User: The target is the single-stranded DNA-binding protein from an unclassified Mycoplasma, and the binder is a nanobody. Each chain is numbered sequentially from its first residue.
Target sequence: MVNQVFLIGRLVRNPELFETANKTEVAKITLAIQKGYKNQDGIYEVDYINCTLWRGIAKSICDYCKKGDTIAVRGKLESNRYEKDGKMVYSTDVIAEKISFISSKKEEIKKEIE
Starting nanobody, the first incumbent: QVQLQESGGGLVQAGGSLRLSCAASGTIDSRSVMGWYRQAPGKEREFVATIAYDGRTRYADSVKGRFTISRDNAKNTVYLQMNSLKPEDTAVYYCAVSILTSSNIGDYREYWGQGTQVTVSS

Co-folded model of the target and the binder:
């Protein structure tokens, strides 16, 4: 069986660490991922993809990553369902399992000087 | 290889203050997180506070508003200002540094100090 997601994108805000009622650490992040094509105005549109991180990886992303960082996410899709107003609502969530740091936004400007 | 040396512990009356320091020797890069933990007799070690290289902090609920963590990156030193101390703050306080060993943020090494005793009398 295969359930795997690979994303590379830029953090749109600083990650924040939360606890559930069961004292499990969780972080929720959003990645900005440029589409591979231009729209009618010649501009690359952006997908904003939410990822959920649990326990040790949640703590690590909050400790080591910040707004503007480009990261690689390896994870899985997880289906969830809940009842709302008498109807079943389904969602599909990205659950991150491994995070790799790729680059920080600020360093690109200094390379032009040399 | 990182070595940590805590200082600043001692005996203090309830309501008093202490400032702990921890100097790290060796190479500390910009992807390090420094922190303080404590262990009272007969209890498990517990989290007190951490500070990221860029200054972002986290605190245990039991110390919020009373303790302040800070770091001096040029000196590779982390500090813990402890105000309004209570007898339940009595513990051995350990300095810790976590340093990434790869681009994978799950790959890190932890280094621990020997600990410094803080005793708060009523």
């Amino acid at each position: 069986m295969v359930n795997q997601v690979f994303l590379i994108g830029r953090l749109v805000r600083n990650p924040e660490l939360f606890e559930t009622a069961n004292k499990t650490e969780v972080a929720k992040i959003t990645l900005a991922i440029q589409k591979g094509y231009k729209n009618q105005d010649g501009i690359y549109e952006v997908d904003y993809i939410n990822c959920t991180l649990w326990r040790g990886i949640a703590k690590s992303i909050c400790d080591y990553c910040k707004k503007g960082d480009t990261i690689a996410v390896r994870g899985k899709l997880e289906s969830n369902r809940y009842e709302k107003d008498g109807k079943m609502v389904y969602s599909t969530d990205v659950i991150a399992e491994k995070i790799s740091f790729i680059s920080s936004k600020k360093e690109e400007i200094k390379k032009e000087i040399e | 290889q990182v070595q940590l040396q805590e200082s600043g512990g001692g005996l203090v009356q309830a309501g008093g203050s202490l400032r702990l320091s921890c100097a790290a020797s060796g190479t500390i890069d910009s992807r390090s997180v420094m922190g303080w933990y404590r262990q009272a007799p007969g209890k498990e070690r517990e989290f007190v506070a951490t500070i990221a290289y860029d200054g972002r902090t986290r605190y245990a609920d039991s110390v919020k508003g009373r303790f302040t963590i800070s770091r001096d990156n040029a000196k590779n030193t982390v500090y813990l200002q402890m105000n309004s101390l209570k007898p339940e703050d009595t513990a051995v306080y350990y300095c810790a540094v976590s340093i990434l060993t790869s681009s994978n943020i799950g790959d890190y090494r932890e280094y621990w100090g020997q600990g410094t005793q803080v005793t708060v009398s009523s």
Every gain, loss or lack of change discussed here, like every structure, is a computed estimate and not a measurement. The first step is S103N + G106L, both in the nanobody's CDR3 loop. How does the pair fare?

Expert: It brings a predicted gain, so the double mutant becomes the incumbent. At 103, the binder's backbone pairs with the backbone of the target's Phe101, and it does so with either Ser or Asn. At 106, Gly has no steady contact with the target, while Leu106 lightly touches the target's Gly56, Ile57 and Ser60. A likely contribution is the new nonpolar side chain beside Ile57, but the two mutations are not tested apart, so neither can claim the gain.

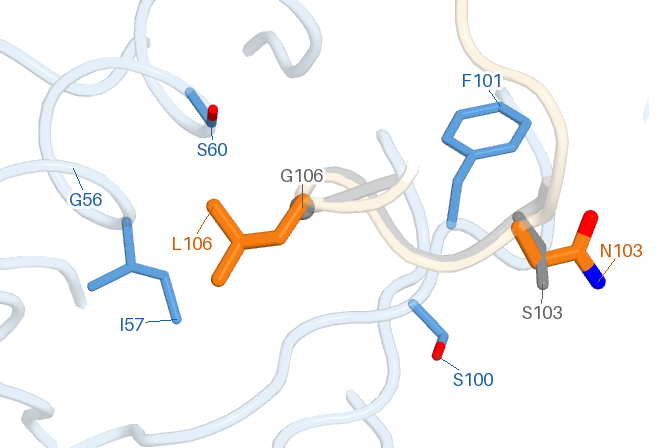
S103N + G106L, with the old side chains in gray, the new ones in orange, and the target's Gly56, Ile57, Ser60, Ser100 and Phe101 in blue. These views use one predicted model apiece and draw its polar contacts as dashes; the text counts only contacts that most of the models share.

User: Next, on that incumbent, T101I swaps a small polar CDR3 residue for a larger, greasy one. What happens?

Expert: Predicted affinity is essentially unchanged, and the incumbent stays as it is, with Thr101. Neither Thr101 nor Ile101 makes a steady contact with the target. The neutral result fits a side chain that has no partner there, whether polar or nonpolar.

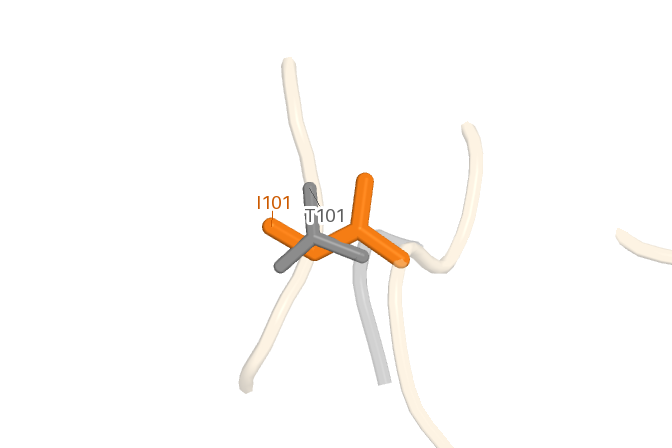
T101I, with no target residue close enough to be drawn.

User: The following step is I99Q + N104D, again in CDR3. One mutation turns a nonpolar side chain polar, and the other adds a negative charge. What is the result?

Expert: Predicted affinity is higher, and both mutations are carried forward. Gln99 makes the same slight contact with the target's Tyr64 that Ile99 did. Residue 104 lies against the target's Lys98 before and after, but Asp104 now sets a negative charge near that positive one. This attraction probably helps, although the gain belongs to the pair. It comes despite one loss elsewhere: the binder's Arg58 no longer packs on the target's Leu17.

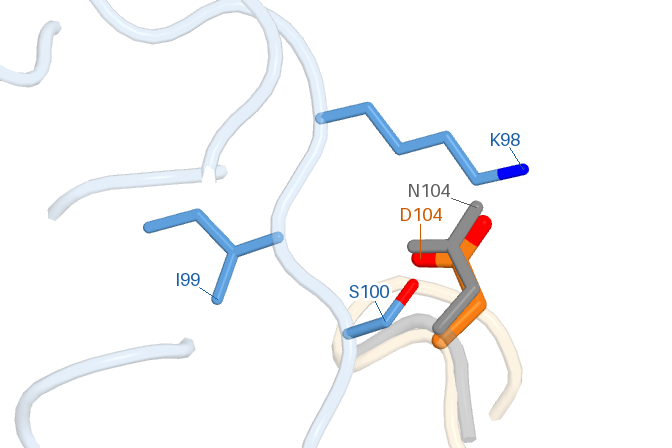
N104D, with the target's Lys98, Ile99 and Ser100.

User: Now R56K + N103A. The first, in CDR2, keeps a positive charge; the second trims a CDR3 side chain. How does the incumbent compare?

Expert: The incumbent is clearly ahead, because this step carries a large predicted loss. Arg56 hydrogen-bonds to the backbone of the target's Cys62 and Cys65 and packs along Lys66. Lys56 gives up those contacts and hydrogen-bonds to the backbone of Pro15 instead. At 103, the backbone pairing with Phe101 survives the change to Ala. The likelier weakness is at 56, since Lys has the charge of Arg but fewer groups for hydrogen bonding. Still, the step does not separate the two mutations.

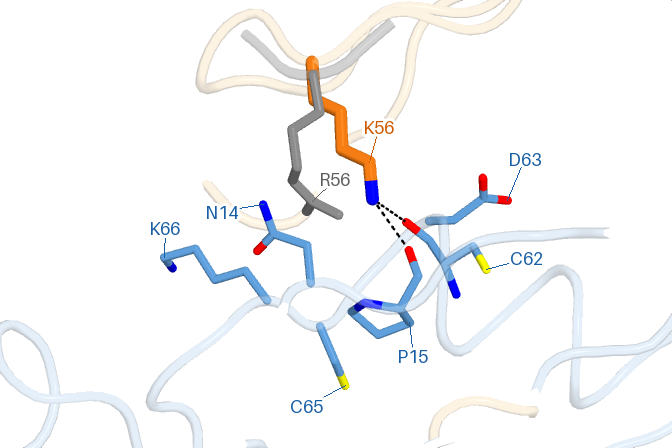
R56K, with the target's Asn14, Pro15, Cys62, Asp63, Cys65 and Lys66.

User: L106F comes alone, replacing one nonpolar CDR3 side chain with a bulkier, aromatic one. Does the extra surface matter?

Expert: It matters, and unfavorably: the predicted loss is large, and Leu106 stays. In the incumbent, Leu106 packs on the target's Ile57. The model cannot place Phe106 with any confidence, so that contact can no longer be relied on. Both side chains are nonpolar, which points to size or shape as the problem. Phe may simply be too bulky here.

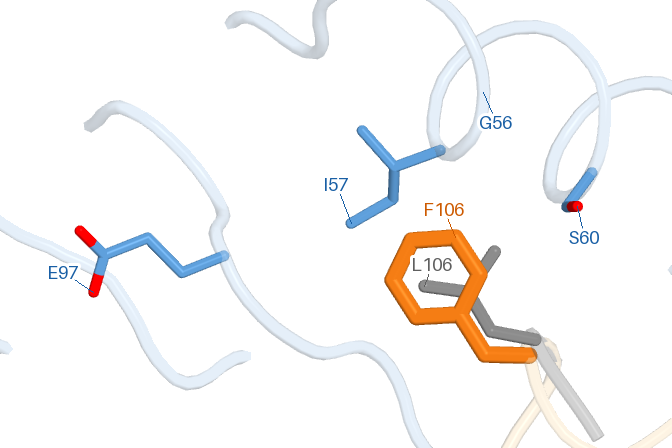
L106F, with the target's Gly56, Ile57, Ser60 and Glu97.

User: What about R56N + Y108R? This removes a positive charge from CDR2 and puts one into CDR3.

Expert: Predicted affinity is lower, though the drop is more moderate than in the previous step, and the incumbent holds. Asn56 keeps only a faint contact with the target's Lys66 and loses Arg56's hydrogen bonds to the backbone of Cys62 and Cys65. Tyr108 packs on the target's Tyr64; Arg108 instead hydrogen-bonds to Ser60 and sits near Lys59, a residue of like charge.

There are new contacts elsewhere. The binder's Tyr37 hydrogen-bonds to Lys59, its Asp54 forms a salt bridge with Lys66, and the backbone of its Ser98 hydrogen-bonds to Tyr64. These apparently do not make up for what is lost, and the share of each mutation remains unknown.

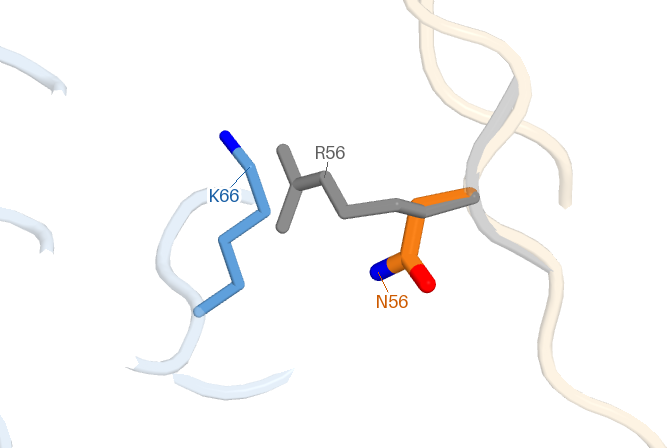
R56N, with the old binder laid onto the new pose and the target's Lys66 shown.

User: D104Y + L106Y puts two aromatic, polar-tipped side chains into CDR3. How does that pair do?

Expert: Badly: it brings a large predicted loss, and Asp104 and Leu106 remain. Tyr104 actually touches more of the target than Asp104 does, packing on both Lys98 and Ser100, but it has no negative charge to offer Lys98. Tyr106 only grazes Ser60, whereas Leu106 packs on Ile57. Lost charge and lost nonpolar packing could both contribute, and the step cannot divide the blame.

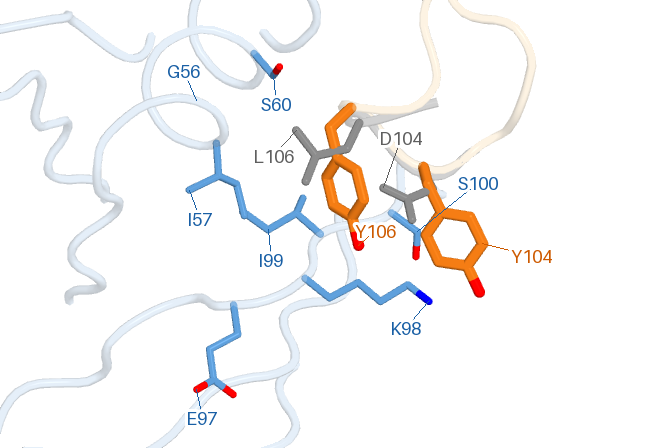
D104Y + L106Y, with the target's Gly56, Ile57, Ser60, Glu97, Lys98, Ile99 and Ser100.

User: Then R56T + N103V: a short polar residue in CDR2 and a branched nonpolar one in CDR3. Is either an acceptable substitute?

Expert: Not in this combination, for which predicted affinity is far lower; the incumbent is unchanged. Thr56 still packs on the target's Lys66 but lacks Arg56's hydrogen bonds to the backbone of Cys62 and Cys65, which a much shorter side chain would struggle to reach. Val103 keeps the backbone pairing with Phe101 and adds packing on Ser100. That extra contact does not rescue the pair.

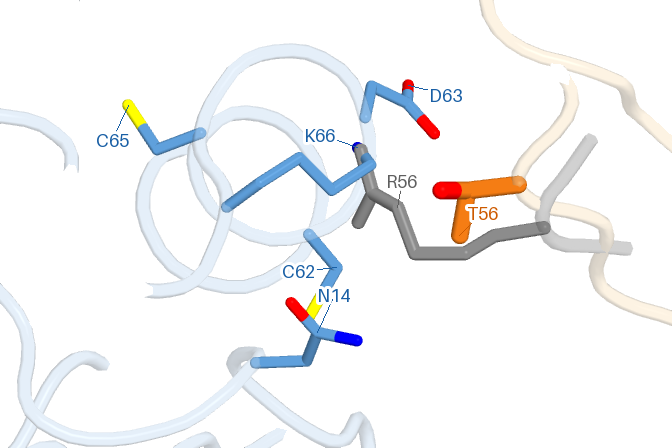
R56T, with the target's Asn14, Cys62, Asp63, Cys65 and Lys66.

User: Q99I + N103G returns position 99 to its original residue and strips the side chain from 103. What do the predictions say?

Expert: They give a large loss, so Gln99 and Asn103 stay. The direct contacts hardly explain it: Ile99 touches the target's Tyr64 as lightly as Gln99 does, and Gly103 retains the backbone pairing with Phe101. The visible damage is elsewhere. The binder's Arg31 no longer packs on Phe101, and its Tyr108 no longer packs on Tyr64. Which mutation causes those losses is not resolved.

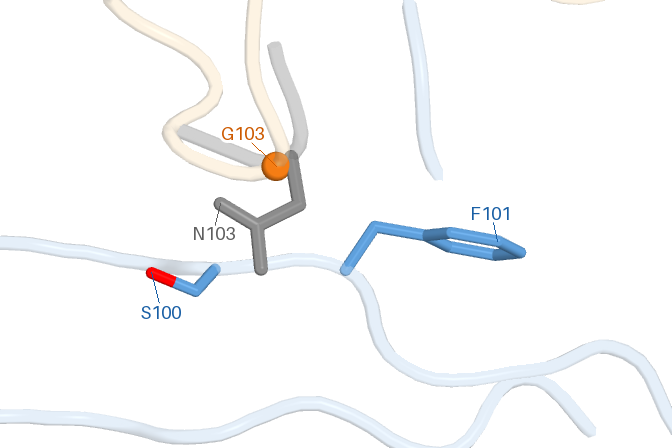
N103G, with the target's Ser100 and Phe101.

User: D54E + L100F makes two side chains larger, one acidic in CDR2 and one nonpolar in CDR3. Where does that leave the incumbent?

Expert: In place, since the pair suffers a large predicted loss. Asp54 lightly touches the target's Lys66, and Leu100 packs on Tyr64. Neither Glu54 nor Phe100 has a trustworthy position in the model. Glu keeps the negative charge and Phe stays nonpolar, so the added size may be what fits poorly, at one position or both.

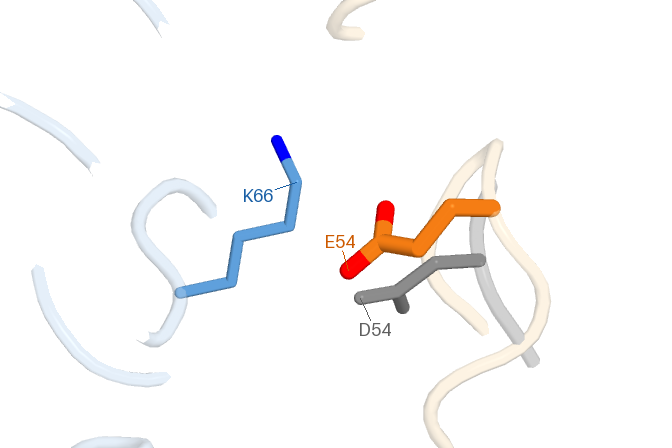
D54E, with the target's Lys66.

User: Next is N103W + D104N, a large aromatic residue beside the removal of a charge. Does the Trp find something to hold?

Expert: It does, yet predicted affinity is much lower, and the incumbent stands. Trp103 packs on the target's Phe101 while keeping the backbone pairing there. Asn104 still lies against Lys98, but without Asp104's negative charge. Losing that attraction may be part of the cost, and the bulk of Trp may be another. More contact at 103 is evidently not enough by itself.

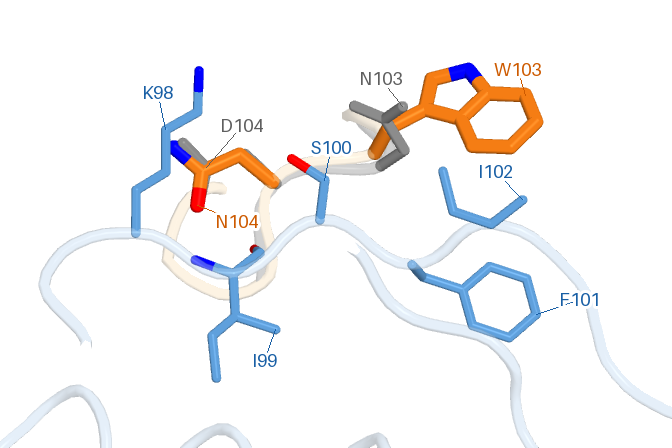
N103W + D104N, with the target's Lys98, Ile99, Ser100, Phe101 and Ile102.

User: D104L tests position 104 by itself, exchanging the acid for a nonpolar side chain of similar size. What follows?

Expert: A large predicted loss follows, and this time a single mutation accounts for it. Asp104 packs on the target's Lys98; Leu104 leaves Lys98 and packs on Ser100. The simplest inference is that a nonpolar side chain cannot replace a negative charge next to a lysine. Asp104 is retained.

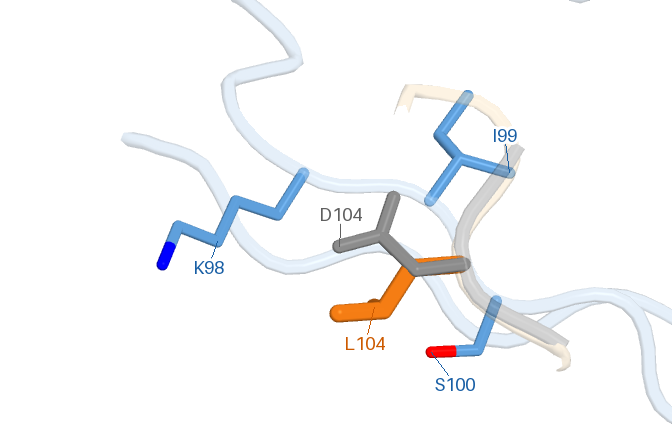
D104L, with the target's Lys98, Ile99 and Ser100.

User: S98G + L106A shortens two CDR3 side chains at once. Can the interface absorb that?

Expert: Apparently not: the predicted loss is large, and the incumbent keeps Ser98 and Leu106. Ser98's hydrogen bond to the target's Tyr64 disappears with Gly98. Ala106 only brushes Ile57, where Leu106 packs, and the backbone of the binder's Ile105 loses its hydrogen bond to Ser60.

Some contacts do appear: the binder's Arg31 hydrogen-bonds to Tyr64, its Leu100 packs on Phe101, and its Tyr108 packs on Ser60. They seem not to compensate for the polar and nonpolar contacts given up.

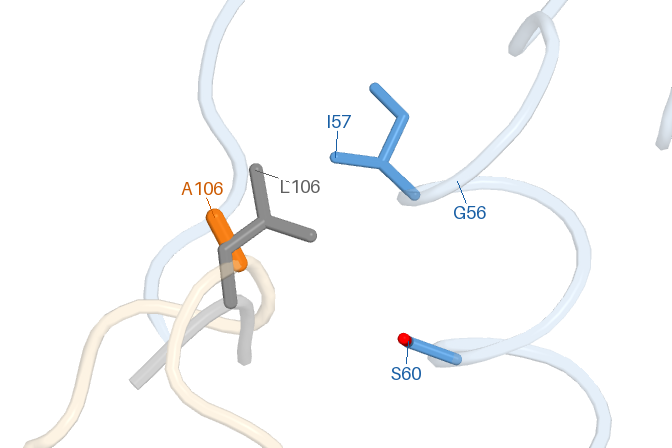
L106A, with the target's Gly56, Ile57 and Ser60.

User: Y108M, alone, replaces an aromatic CDR3 side chain with a flexible nonpolar one. How does it compare?

Expert: Much worse than the incumbent in predicted affinity, so Tyr108 stays. Tyr108 packs on the target's Tyr64, one aromatic residue against another. Met108 has no reliably modelled position, and that packing is no longer secure. An aromatic side chain probably suits this spot better than a merely nonpolar one.

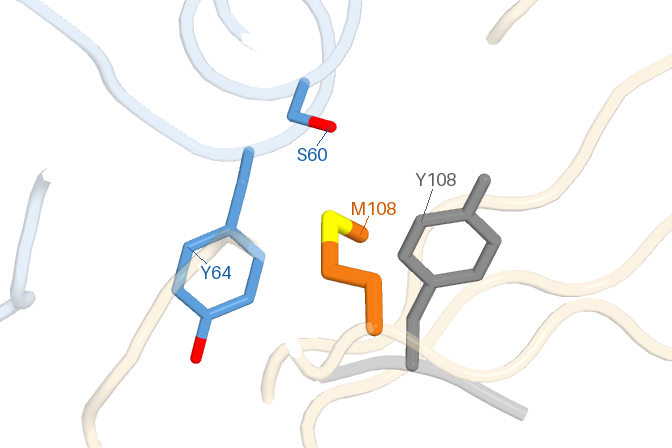
Y108M, with the target's Ser60 and Tyr64.

User: L100I is a subtle one, with the same atoms branched differently. Does the model notice?

Expert: Yes, with a predicted loss, smaller than the one just seen but enough to leave Leu100 in place. The contacts do not explain it. Ile100 still packs on the target's Tyr64, and the binder's Arg58 even gains packing on Leu17. A difference in side-chain shape is possible, but nothing in the contacts confirms it.

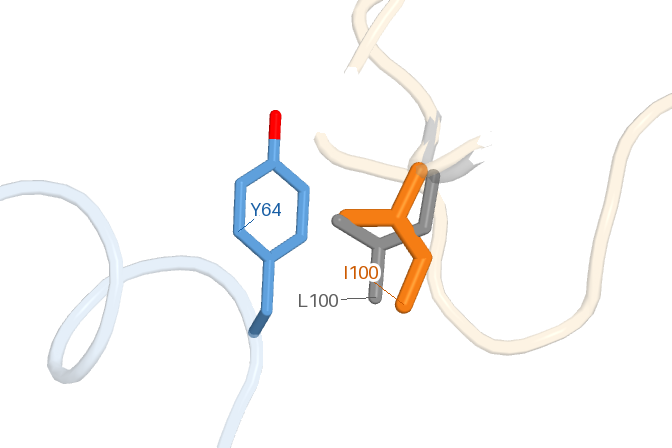
L100I, with the target's Tyr64.

User: S98G + D104K removes one CDR3 side chain and reverses the charge of another. What is the outcome?

Expert: Predicted affinity falls sharply, and neither mutation is kept. Ser98's hydrogen bond to the target's Tyr64 and Asp104's packing on Lys98 both give way to residues the model cannot position confidently. Lys104 would bring a positive charge toward the positive Lys98, a plausible source of repulsion. The loss of Ser98 may also contribute.

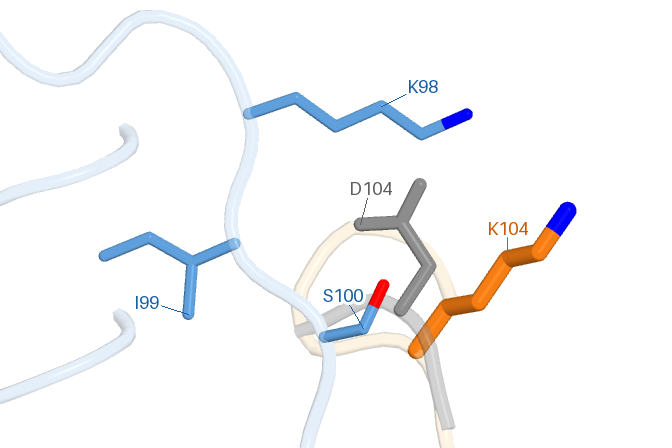
D104K, with the target's Lys98, Ile99 and Ser100.

User: A52T moves to CDR2 and adds a little size and polarity. What does it do?

Expert: It gives a predicted gain, and the design with Thr52 becomes the incumbent. Ala52 only touches the target's Asp63, whereas Thr52 packs on it. The slightly larger, polar side chain seems to suit this acidic neighbor. The binder's Arg58 changes too, losing its salt bridge with Asp63 but packing on Leu17. As the only mutation in the step, A52T earns the gain, whatever the balance among those contacts.

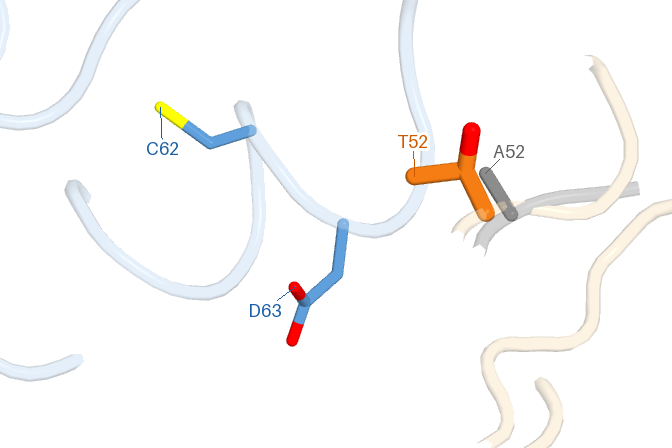
A52T, with the target's Cys62 and Asp63.

User: On the Thr52 incumbent, R58M + N103K removes a positive charge from CDR2 and adds one to CDR3. How does it turn out?

Expert: With a large predicted loss; the incumbent is kept. Arg58 packs on the target's Leu17 although it sits near the like-charged Lys59. Met58 has no steady contact, so removing that unfavorable pairing brings no visible benefit. Lys103 preserves the backbone pairing with Phe101, but the whole pose shifts, and the binder's Arg56 stops packing on Asn14. The contacts do not show which mutation drives the shift.

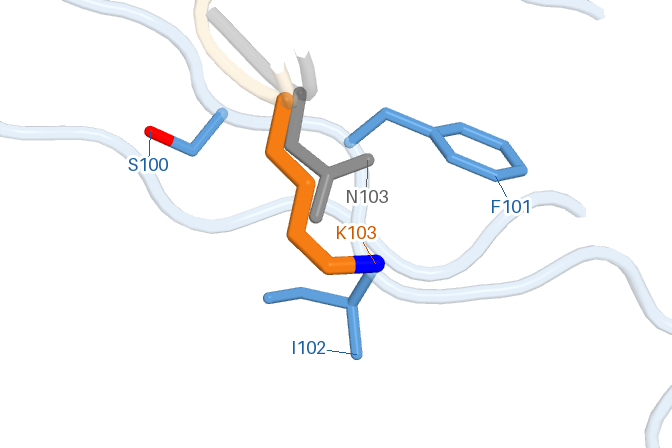
N103K, with the target's Ser100, Phe101 and Ile102.

User: Which design is the overall best, then, and how far has it come?

Expert: It is the Thr52 incumbent, which carries A52T + I99Q + S103N + N104D + G106L relative to the start. Its predicted affinity is far higher than that of the starting nanobody, and its modelled interface is held with moderate confidence.
Final sequence: QVQLQESGGGLVQAGGSLRLSCAASGTIDSRSVMGWYRQAPGKEREFVATITYDGRTRYADSVKGRFTISRDNAKNTVYLQMNSLKPEDTAVYYCAVSQLTSNDILDYREYWGQGTQVTVSS

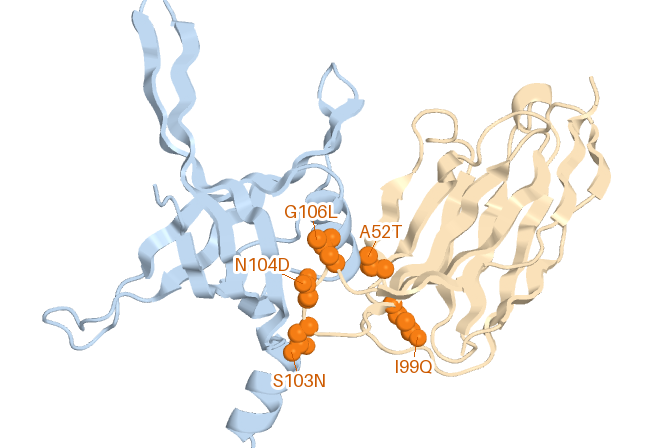
The whole final complex, with the target in pale blue, the binder in pale orange, and the side chains that differ from the start as orange spheres.

User: What does this target want from a binder?

Expert: The predictions favor a CDR3 that lies along the target's strand from Lys98 to Phe101 and also reaches its helical residues, with CDR2 gripping the end of the helix and the loop after it.

In CDR3, position 104 calls for a negative charge facing Lys98. Leu alone is much worse there, and Tyr, Asn and Lys all fail in pairs. Position 106 favors a mid-sized nonpolar side chain against Ile57: Phe alone is much worse, and Tyr and Ala do poorly alongside other mutations. Position 108 favors an aromatic residue on Tyr64, and position 100 favors Leu on that same tyrosine, for reasons the contacts leave open.

Asn103 is best kept, but with less certainty about why. Ala, Val, Gly, Trp and Lys all appear in losing pairs, yet every one keeps the backbone pairing with Phe101. Ser98 also looks worth keeping for its hydrogen bond to Tyr64, though Gly98 is only tested in company. Gln99 arrives in a winning pair, so its own value is unproven, and position 101 seems indifferent to the one change tried. Ile105, which packs on Ser60, Ile61 and Ile99 and pairs by backbone with Ile99, is never varied.

In CDR2, Arg56 appears valuable for its hydrogen bonds to the backbone of Cys62 and Cys65; Lys, Asn and Thr all lose ground, each with a partner mutation. Thr52 is favored beside Asp63. Asp54 and Arg58 are sensible to retain, on thinner evidence.

What to avoid is a positive or nonpolar side chain facing Lys98, excess bulk at 106, and the assumption that more contact means stronger binding. Several mutations here gain contacts and still come with a predicted loss.